# Mutational analysis of an antibody Fv against a VRR-NUC domain-containing protein

The target is a VRR-NUC domain-containing protein.

Target sequence: MREKFIEKKLVSAVKKQGGLCPKFATPGFDGMPDRIILMPKGRIAFAELKAKGKKPRPLQLSRHRLLRNLGFKVYVIDDAMQIGGVLDDI

Starting Fv, numbered sequentially along each chain: VH: QVQLVQSGAEVKKPGSSVKVSCKASGGTFSDIAISWVRQAPGQGLEYLGWIIISNGATKYNEKFKGRVTITADKSTSTAYMELSSLRSEDTAVYYCARGVVAKGKLWSGKYWGQGTMVTVSS VL: DVVMTQSPLSLPVTLGQPASISCRSSQSLLDSNEMNWLYWFQQRPGQSPRRLIYKGSYRSSGVPDRFSGSGSGTDFTLKISRVEAEDVGVYYCMQGFKSLATFGQGTKLEIK

Predicted complex (target, then binder):
Amino acid sequence: MREKFIEKKLVSAVKKQGGLCPKFATPGFDGMPDRIILMPKGRIAFAELKAKGKKPRPLQLSRHRLLRNLGFKVYVIDDAMQIGGVLDDI
Amino acid sequence: QVQLVQSGAEVKKPGSSVKVSCKASGGTFSDIAISWVRQAPGQGLEYLGWIIISNGATKYNEKFKGRVTITADKSTSTAYMELSSLRSEDTAVYYCARGVVAKGKLWSGKYWGQGTMVTVSS
Amino acid sequence: DVVMTQSPLSLPVTLGQPASISCRSSQSLLDSNEMNWLYWFQQRPGQSPRRLIYKGSYRSSGVPDRFSGSGSGTDFTLKISRVEAEDVGVYYCMQGFKSLATFGQGTKLEIK
Repeated sequence: MREKFIEKKLVSAVKKQGGLCPKFATPGFDGMPDRIILMPKGRIAFAELKAKGKKPRPLQLSRHRLLRNLGFKVYVIDDAMQIGGVLDDI
Repeated sequence: QVQLVQSGAEVKKPGSSVKVSCKASGGTFSDIAISWVRQAPGQGLEYLGWIIISNGATKYNEKFKGRVTITADKSTSTAYMELSSLRSEDTAVYYCARGVVAKGKLWSGKYWGQGTMVTVSS
Repeated sequence: DVVMTQSPLSLPVTLGQPASISCRSSQSLLDSNEMNWLYWFQQRPGQSPRRLIYKGSYRSSGVPDRFSGSGSGTDFTLKISRVEAEDVGVYYCMQGFKSLATFGQGTKLEIK
């Protein structure tokens, strides 16, 4: 399962629930999650997308810890089956 | 929005069976799991098992294996829990809950049914 | 089997004071993505369980910010910064690390 396929599924599922899922570009601050999930009523989370079975790089894990310590939700998604759980959580 | 509506309260004799239904409505994402949890009067929560509605895959608490059967009808988005050979200690409120099972992990707990009281007495 | 152990089992608290509930698991709930598969539920008298905290520290939508979850691996804490009358009920931790969940024994919170 390719990363781009999972990304497309996530974006579509977020739109169907009335949200936005733009790319999260951070020039000069490497390792941040690929996308931000913006849901109705001000709910937000970050999403790191991976091909099936692939794990975040050490810098990405460090960024995830930083974001979680600030109080933000961060998800790693490497299977389209996880998308329902992520959206239910948020 | 997701709702889980359970069947009504039941009074059963020892040795009989009970079948509780849980109808899921709302939500736009596939591959939901319905979990079953019970609570005896004055006691804690006890997990019975789950079913994935789309494909019928199940997992059971070994403590109840052989007496509990969880099924689903995906055309009506309804899960069922049947408990056989009832004993007085099976008297409890039975809850269903919506989740997702992926990669051996359970995403759970946001949406619960209202509970179904099952009383087993002679 | 993953055993979940809560402490204390009974928690009388004065209104407006903080409360803290401990949950310990018999094995680590931390996955390779550094997510903790630990949930906290509140059950008010006569009601279904309500999810307060998921993945160890994430607050569910609609849960007041006086509730917080912390901890990692095997040791987790639920804190209520200022207890209100509506917080009376039983609190449960639950693990989802294994696809078959298990619950702690419950902690009964009462106003003294």

All structures and binding effects described here are computed predictions, not experimental measurements.

## 1. Heavy-chain W107R

With heavy-chain W107R, the Fv is predicted to bind far less readily than the starting design, which remains the template. Trp107 in CDR-H3 lies against target Tyr75, Gly85, Val86 and Asp89. The variant cannot be placed reliably, so its contacts are unknown, but a flexible, charged arginine probably suits this largely nonpolar patch poorly.

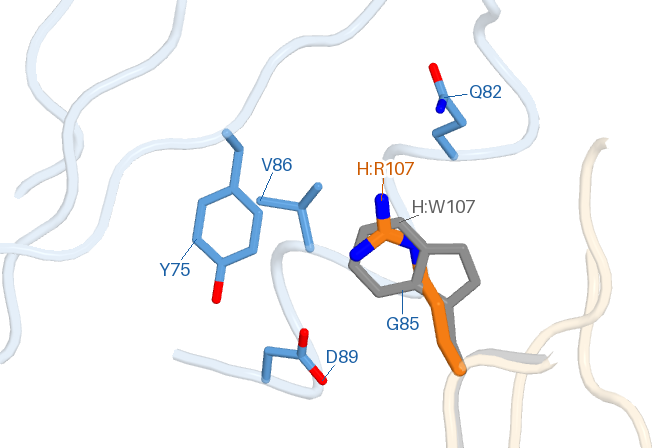
Heavy-chain W107R overlaid on the template pose (old side chain gray, new orange), with target Tyr75, Gly85, Val86 and Asp89 in blue. Throughout, dashed lines are the polar contacts of just the one model drawn; the text counts only contacts that most of the models share.

## 2. Heavy-chain T28L + light-chain E34Q + Y58D

Swapping in heavy-chain T28L + light-chain E34Q + Y58D gives a weaker predicted binder. Leu28 gains contact with target Lys16 and Gln17, but Gln34 loses the salt bridge to target Arg65. Asp58 gives up all of the tyrosine's contacts, including hydrogen bonds to target Arg68 and the Val74 backbone. The individual contributions cannot be separated.

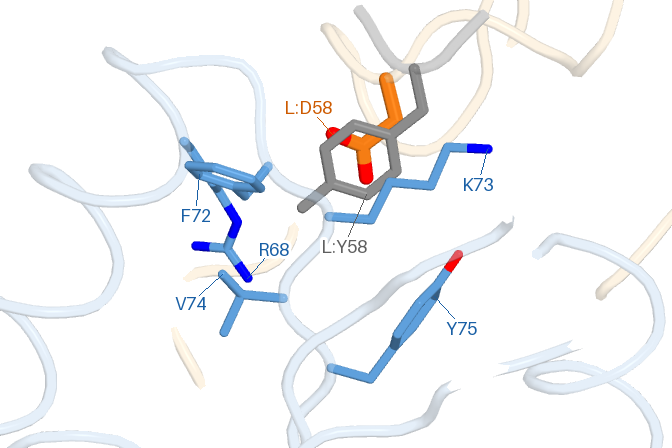
Light-chain Y58D beside target Arg68, Lys73, Val74 and Tyr75.

## 3. Heavy-chain F29V + light-chain E34Q + R59W

In silico, the affinity of heavy-chain F29V + light-chain E34Q + R59W declines relative to the template. The smaller Val29 reaches target Gly84 but no longer Ala13, while Gln34 replaces the salt bridge to target Arg65 with a hydrogen bond. A backbone hydrogen bond from Trp59 to target Lys73 apparently fails to offset the reduced packing and charge pairing.

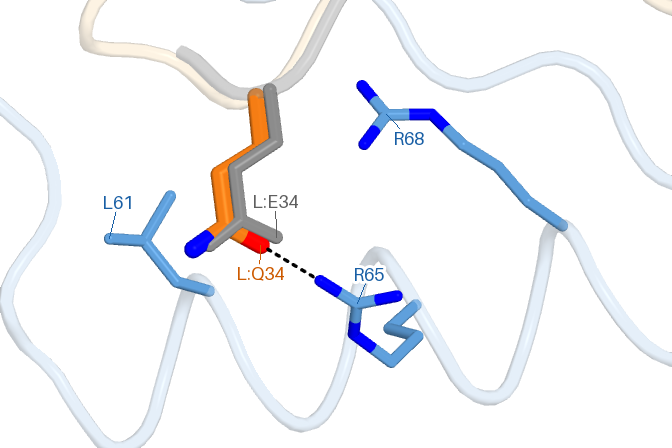
Light-chain E34Q with target Leu61, Arg65 and Arg68.

## 4. Heavy-chain V100Y

Incorporating heavy-chain V100Y is expected to boost affinity, and this variant becomes the template. Val100 in CDR-H3 meets only target Gly85, whereas tyrosine extends across Gly84, Gly85 and Asp88. Glycines leave a helix backbone exposed, plausibly offering a flat seat for the ring. Elsewhere, heavy-chain Thr28 gains a hydrogen bond to target Gln17.

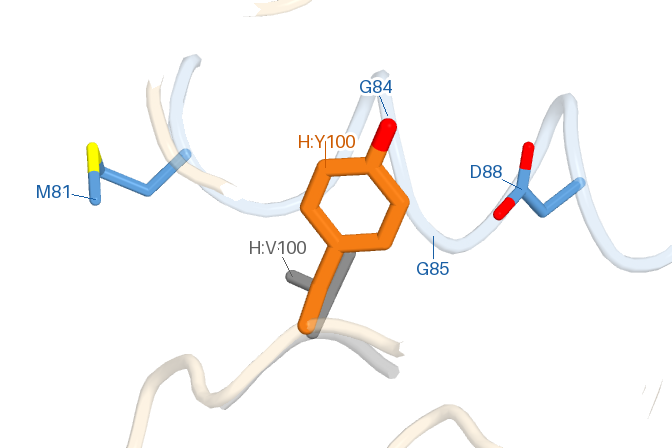
Heavy-chain V100Y with target Met81, Gly84, Gly85 and Asp88.

## 5. Light-chain S61Y

Predicted affinity for light-chain S61Y shows no real departure from the template, which is retained. Ser61 in CDR-L2 has no stable partner, while tyrosine reaches target Lys41 and Arg43. Losses elsewhere may cancel this gain: heavy-chain Phe29 parts from target Ile83, and light-chain Tyr58 from target Tyr75.

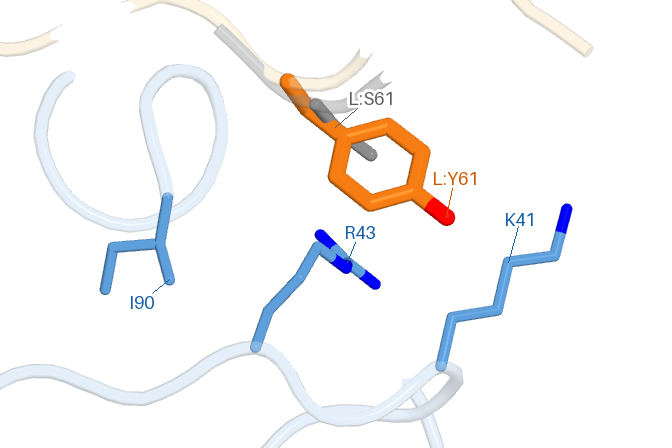
Light-chain S61Y near target Lys41, Arg43 and Ile90.

## 6. Heavy-chain Y111K + light-chain N33Q + Y58M

Carrying heavy-chain Y111K + light-chain N33Q + Y58M, the Fv is modelled to bind less readily. Lys111 loses a marginal contact with target Asp88, and Gln33 still rests on target Val76. Met58 only grazes the surface where tyrosine formed hydrogen bonds. Heavy-chain contacts with target Gln17, Gln82 and Ile83 also lapse, so the cost may be spread across the interface.

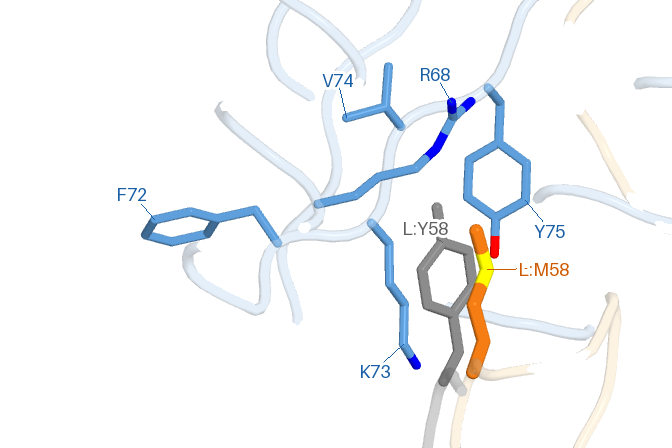
Light-chain Y58M beside target Arg68, Lys73, Val74 and Tyr75.

## 7. Heavy-chain I52R + A102S + K110R

Swapping in heavy-chain I52R + A102S + K110R leaves predicted binding much like that of the template, which is kept. Arg52 comes just within reach of target Met81. Ser102 trades alanine's contacts with target Met81 and Gln82 for a hydrogen bond to Asp79. Arg110 still bonds to the target Asp88 backbone but sits near Arg43, where repulsion could offset any gain.

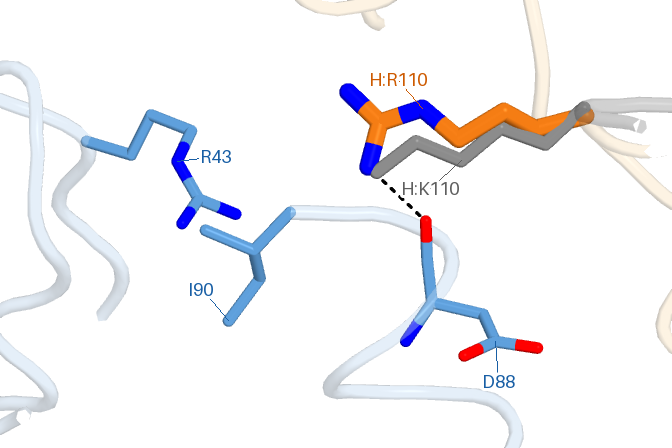
Heavy-chain K110R with target Arg43, Asp88 and Ile90.

## 8. Heavy-chain D31N

The computed affinity of heavy-chain D31N is on par with the template, and the mutation is not kept. Aspartate and asparagine are similar in size, and both lean on target Met81 from CDR-H1. The negative charge therefore appears dispensable here.

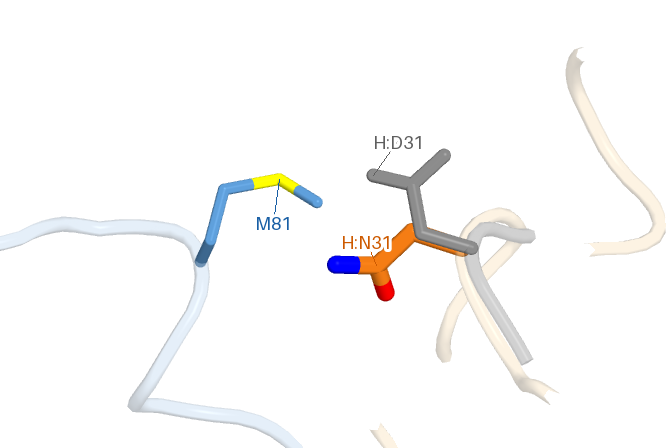
Heavy-chain D31N next to target Met81.

## 9. Heavy-chain Y100E + light-chain E34A + S61A

Incorporating heavy-chain Y100E + light-chain E34A + S61A is predicted to reduce affinity sharply. No dependable bound structure emerges, so interpretation rests on the template. Glu100 would replace the ring on the target helix with a negative charge near Asp88, and Ala34 cannot form a salt bridge with target Arg65. Either could be costly, whereas Ser61 has no stable contact to lose.

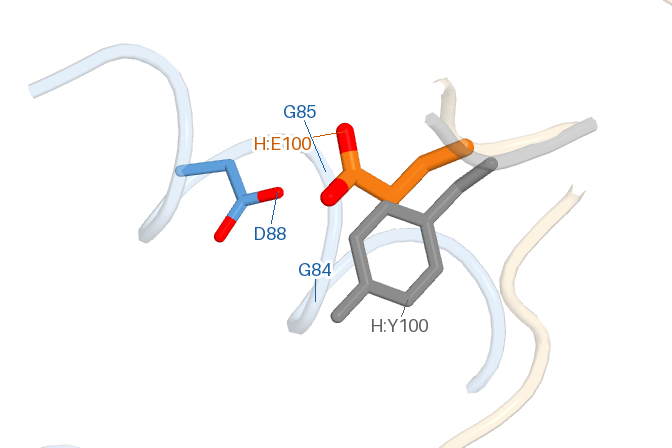
Heavy-chain Y100E overlaid on the template pose, with target Gly84, Gly85 and Asp88.

## 10. Light-chain Y58E

For light-chain Y58E, modelled affinity is essentially unchanged, and the template stands. Glu58 merely brushes target Lys73, giving up the hydrogen bonds to Arg68 and Val74 and the contact with Tyr75. The contacts do not explain this tolerance, which cautions against blaming variants 2 and 6 on the loss of Tyr58 alone.

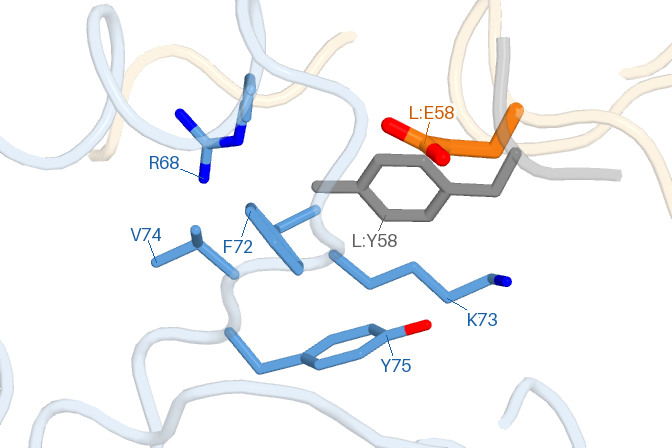
Light-chain Y58E beside target Arg68, Lys73, Val74 and Tyr75.

## 11. Light-chain E34D + Y58K + S61N

With light-chain E34D + Y58K + S61N, the Fv is expected to bind less readily. The shorter Asp34 preserves the salt bridge to target Arg65 but loses Leu61, and Asn61 scarcely reaches target Arg43. Lys58 retains only the contact with target Lys73. Its positive charge may be unwelcome beside target Lys73 and Arg68, although that effect is not isolated.

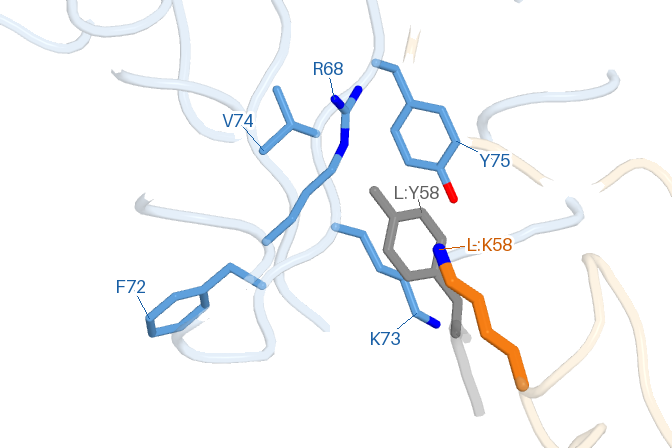
Light-chain Y58K beside target Arg68, Lys73, Val74 and Tyr75.

## 12. Heavy-chain A33V + I52R + light-chain M35Q

Swapping in heavy-chain A33V + I52R + light-chain M35Q yields a stronger predicted binder, and all three mutations enter the template. Gln35 in CDR-L1 exchanges methionine's contact with target Tyr75 for a hydrogen bond to the Val76 backbone, and light-chain Asn33 gains one to target Asp78. Heavy-chain Val33 stays off the target, while Arg52 skims target Met81. The new hydrogen bonds are a plausible cause, but the credit belongs to the set.

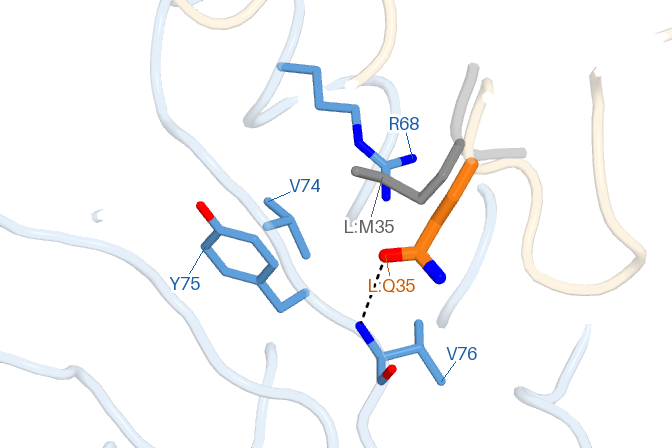
Light-chain M35Q with target Arg68, Val74, Tyr75 and Val76.

## 13. Heavy-chain T28Y + F29W + light-chain Y58E

In silico, affinity falls below the template's with heavy-chain T28Y + F29W + light-chain Y58E. Tyr28 loses threonine's hydrogen bond to target Gln17 and takes over Phe29's site on target Ala13, Ile83, Gly84 and Leu87, while Trp29 has no lasting partner. Glu58 again sheds the tyrosine's hydrogen bonds. Since Y58E alone is neutral on the previous template, the CDR-H1 pair is the likelier cause.

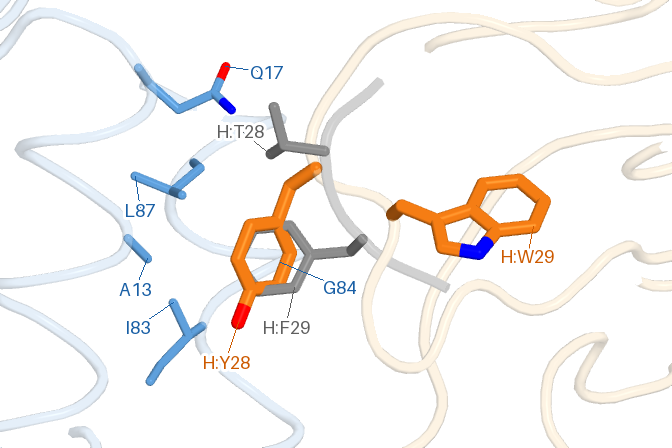
Heavy-chain T28Y + F29W with target Ala13, Gln17, Ile83, Gly84 and Leu87.

## 14. Heavy-chain A102S

Incorporating heavy-chain A102S raises predicted affinity, and the mutation joins the template. Ala102 touches target Met81, whereas serine nestles against Asp79 and Gln82 and hydrogen-bonds to both. Its hydroxyl seems to satisfy these polar groups with little added bulk. In variant 7, with different accompanying mutations, the same serine bonds only to Asp79 and no net benefit appears.

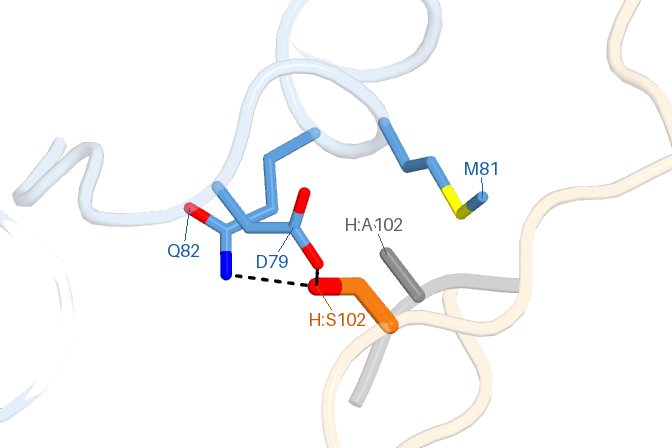
Heavy-chain A102S with target Asp79, Met81 and Gln82.

## 15. Heavy-chain T28S + light-chain S32I + Y54R

Computed affinity for heavy-chain T28S + light-chain S32I + Y54R shows a steep decline from the template. Ser28 loses the hydrogen bond to target Gln17, while Ile32 maintains contact with target Lys55. Framework Arg54 gains a salt bridge to target Asp89, but loses the ring's packing against Lys73 and Tyr75 and brings positive charge close to Lys73. Hydrogen bonds from heavy-chain Ser102 to target Gln82 and from heavy-chain Trp107 to target Asp89 also disappear, suggesting wider disruption.

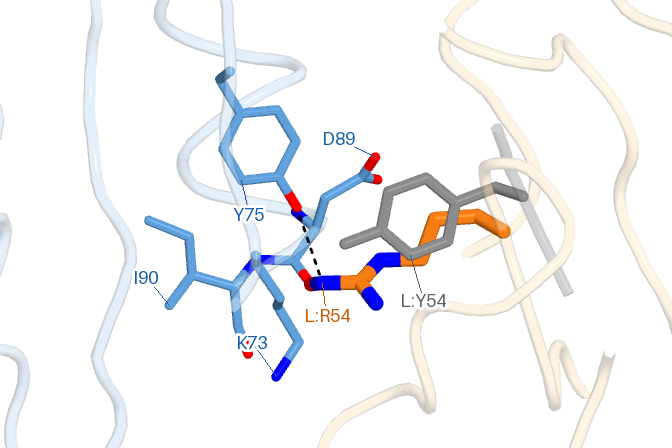
Light-chain Y54R with target Lys73, Tyr75, Asp89 and Ile90.

## 16. Heavy-chain V101L

Bearing heavy-chain V101L, the Fv is predicted to bind much as before, and the template is unchanged. Valine and leucine both make only glancing contact with target Met81. Although it lies in CDR-H3, this side chain seems too peripheral for a modest enlargement to matter.

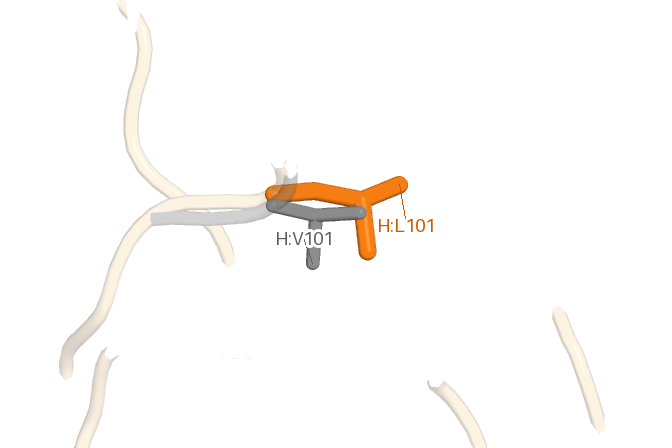
Heavy-chain V101L, with no target residue near enough to show.

## 17. Heavy-chain D31I

Swapping in heavy-chain D31I produces a much weaker predicted binder. Isoleucine makes fuller contact with target Met81 than aspartate does, while light-chain Gln35 loses its packing against target Val76. These changes do not account for so large a drop. Given the tolerance of asparagine, the loop may need a polar residue here or accommodate β-branching poorly.

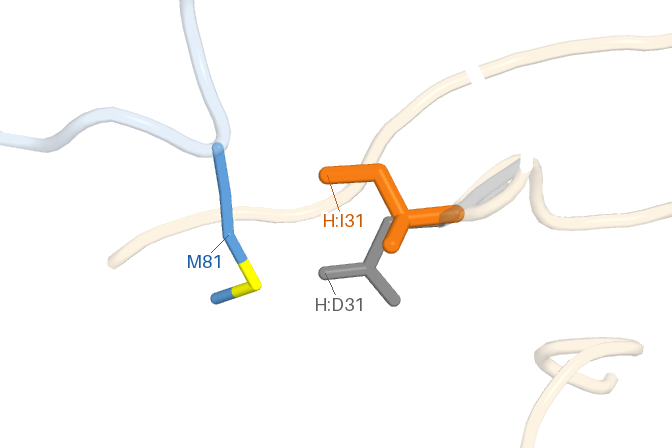
Heavy-chain D31I next to target Met81.

## Final design and target preferences

Variant 14 is the best design overall and is predicted to bind far better than the starting Fv. It carries heavy-chain A33V + I52R + V100Y + A102S and light-chain M35Q.

Final sequence: VH: QVQLVQSGAEVKKPGSSVKVSCKASGGTFSDIVISWVRQAPGQGLEYLGWIRISNGATKYNEKFKGRVTITADKSTSTAYMELSSLRSEDTAVYYCARGYVSKGKLWSGKYWGQGTMVTVSS VL: DVVMTQSPLSLPVTLGQPASISCRSSQSLLDSNEQNWLYWFQQRPGQSPRRLIYKGSYRSSGVPDRFSGSGSGTDFTLKISRVEAEDVGVYYCMQGFKSLATFGQGTKLEIK

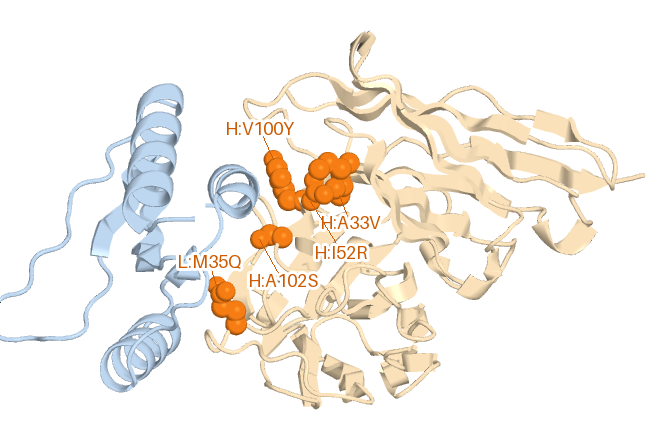
The final complex, with the target pale blue, the Fv pale orange and side chains that differ from the start as orange spheres.

On the heavy chain, the predictions favor aromatic side chains against the target helix around Gly84 and Gly85. Single mutations support Trp107 and Tyr100, while support for Phe29 comes only from combinations. A small hydrogen-bonding residue, Ser102, suits target Asp79 and Gln82. Heavy-chain Arg98 and Lys103 and light-chain Arg51 form salt bridges with target Asp88, Asp78 and Asp89, respectively, although none is tested by mutation.

On the light chain, the favored pattern is an aromatic Tyr54 against target Lys73 and Tyr75, an acidic Glu34 long enough to reach both target Leu61 and Arg65, and an amide, Gln35, facing the target Val76 backbone. These preferences are inferred from combined mutations. Light-chain Tyr58 makes extensive contacts yet tolerates glutamate.

The predictions argue against arginine at heavy-chain position 107 and isoleucine at heavy-chain position 31. Less directly, they disfavor enlarging heavy-chain residues 28 and 29 together and placing like charges beside target Asp88 or Lys73. An added contact alone does not ensure better predicted binding, particularly when established contacts are lost elsewhere.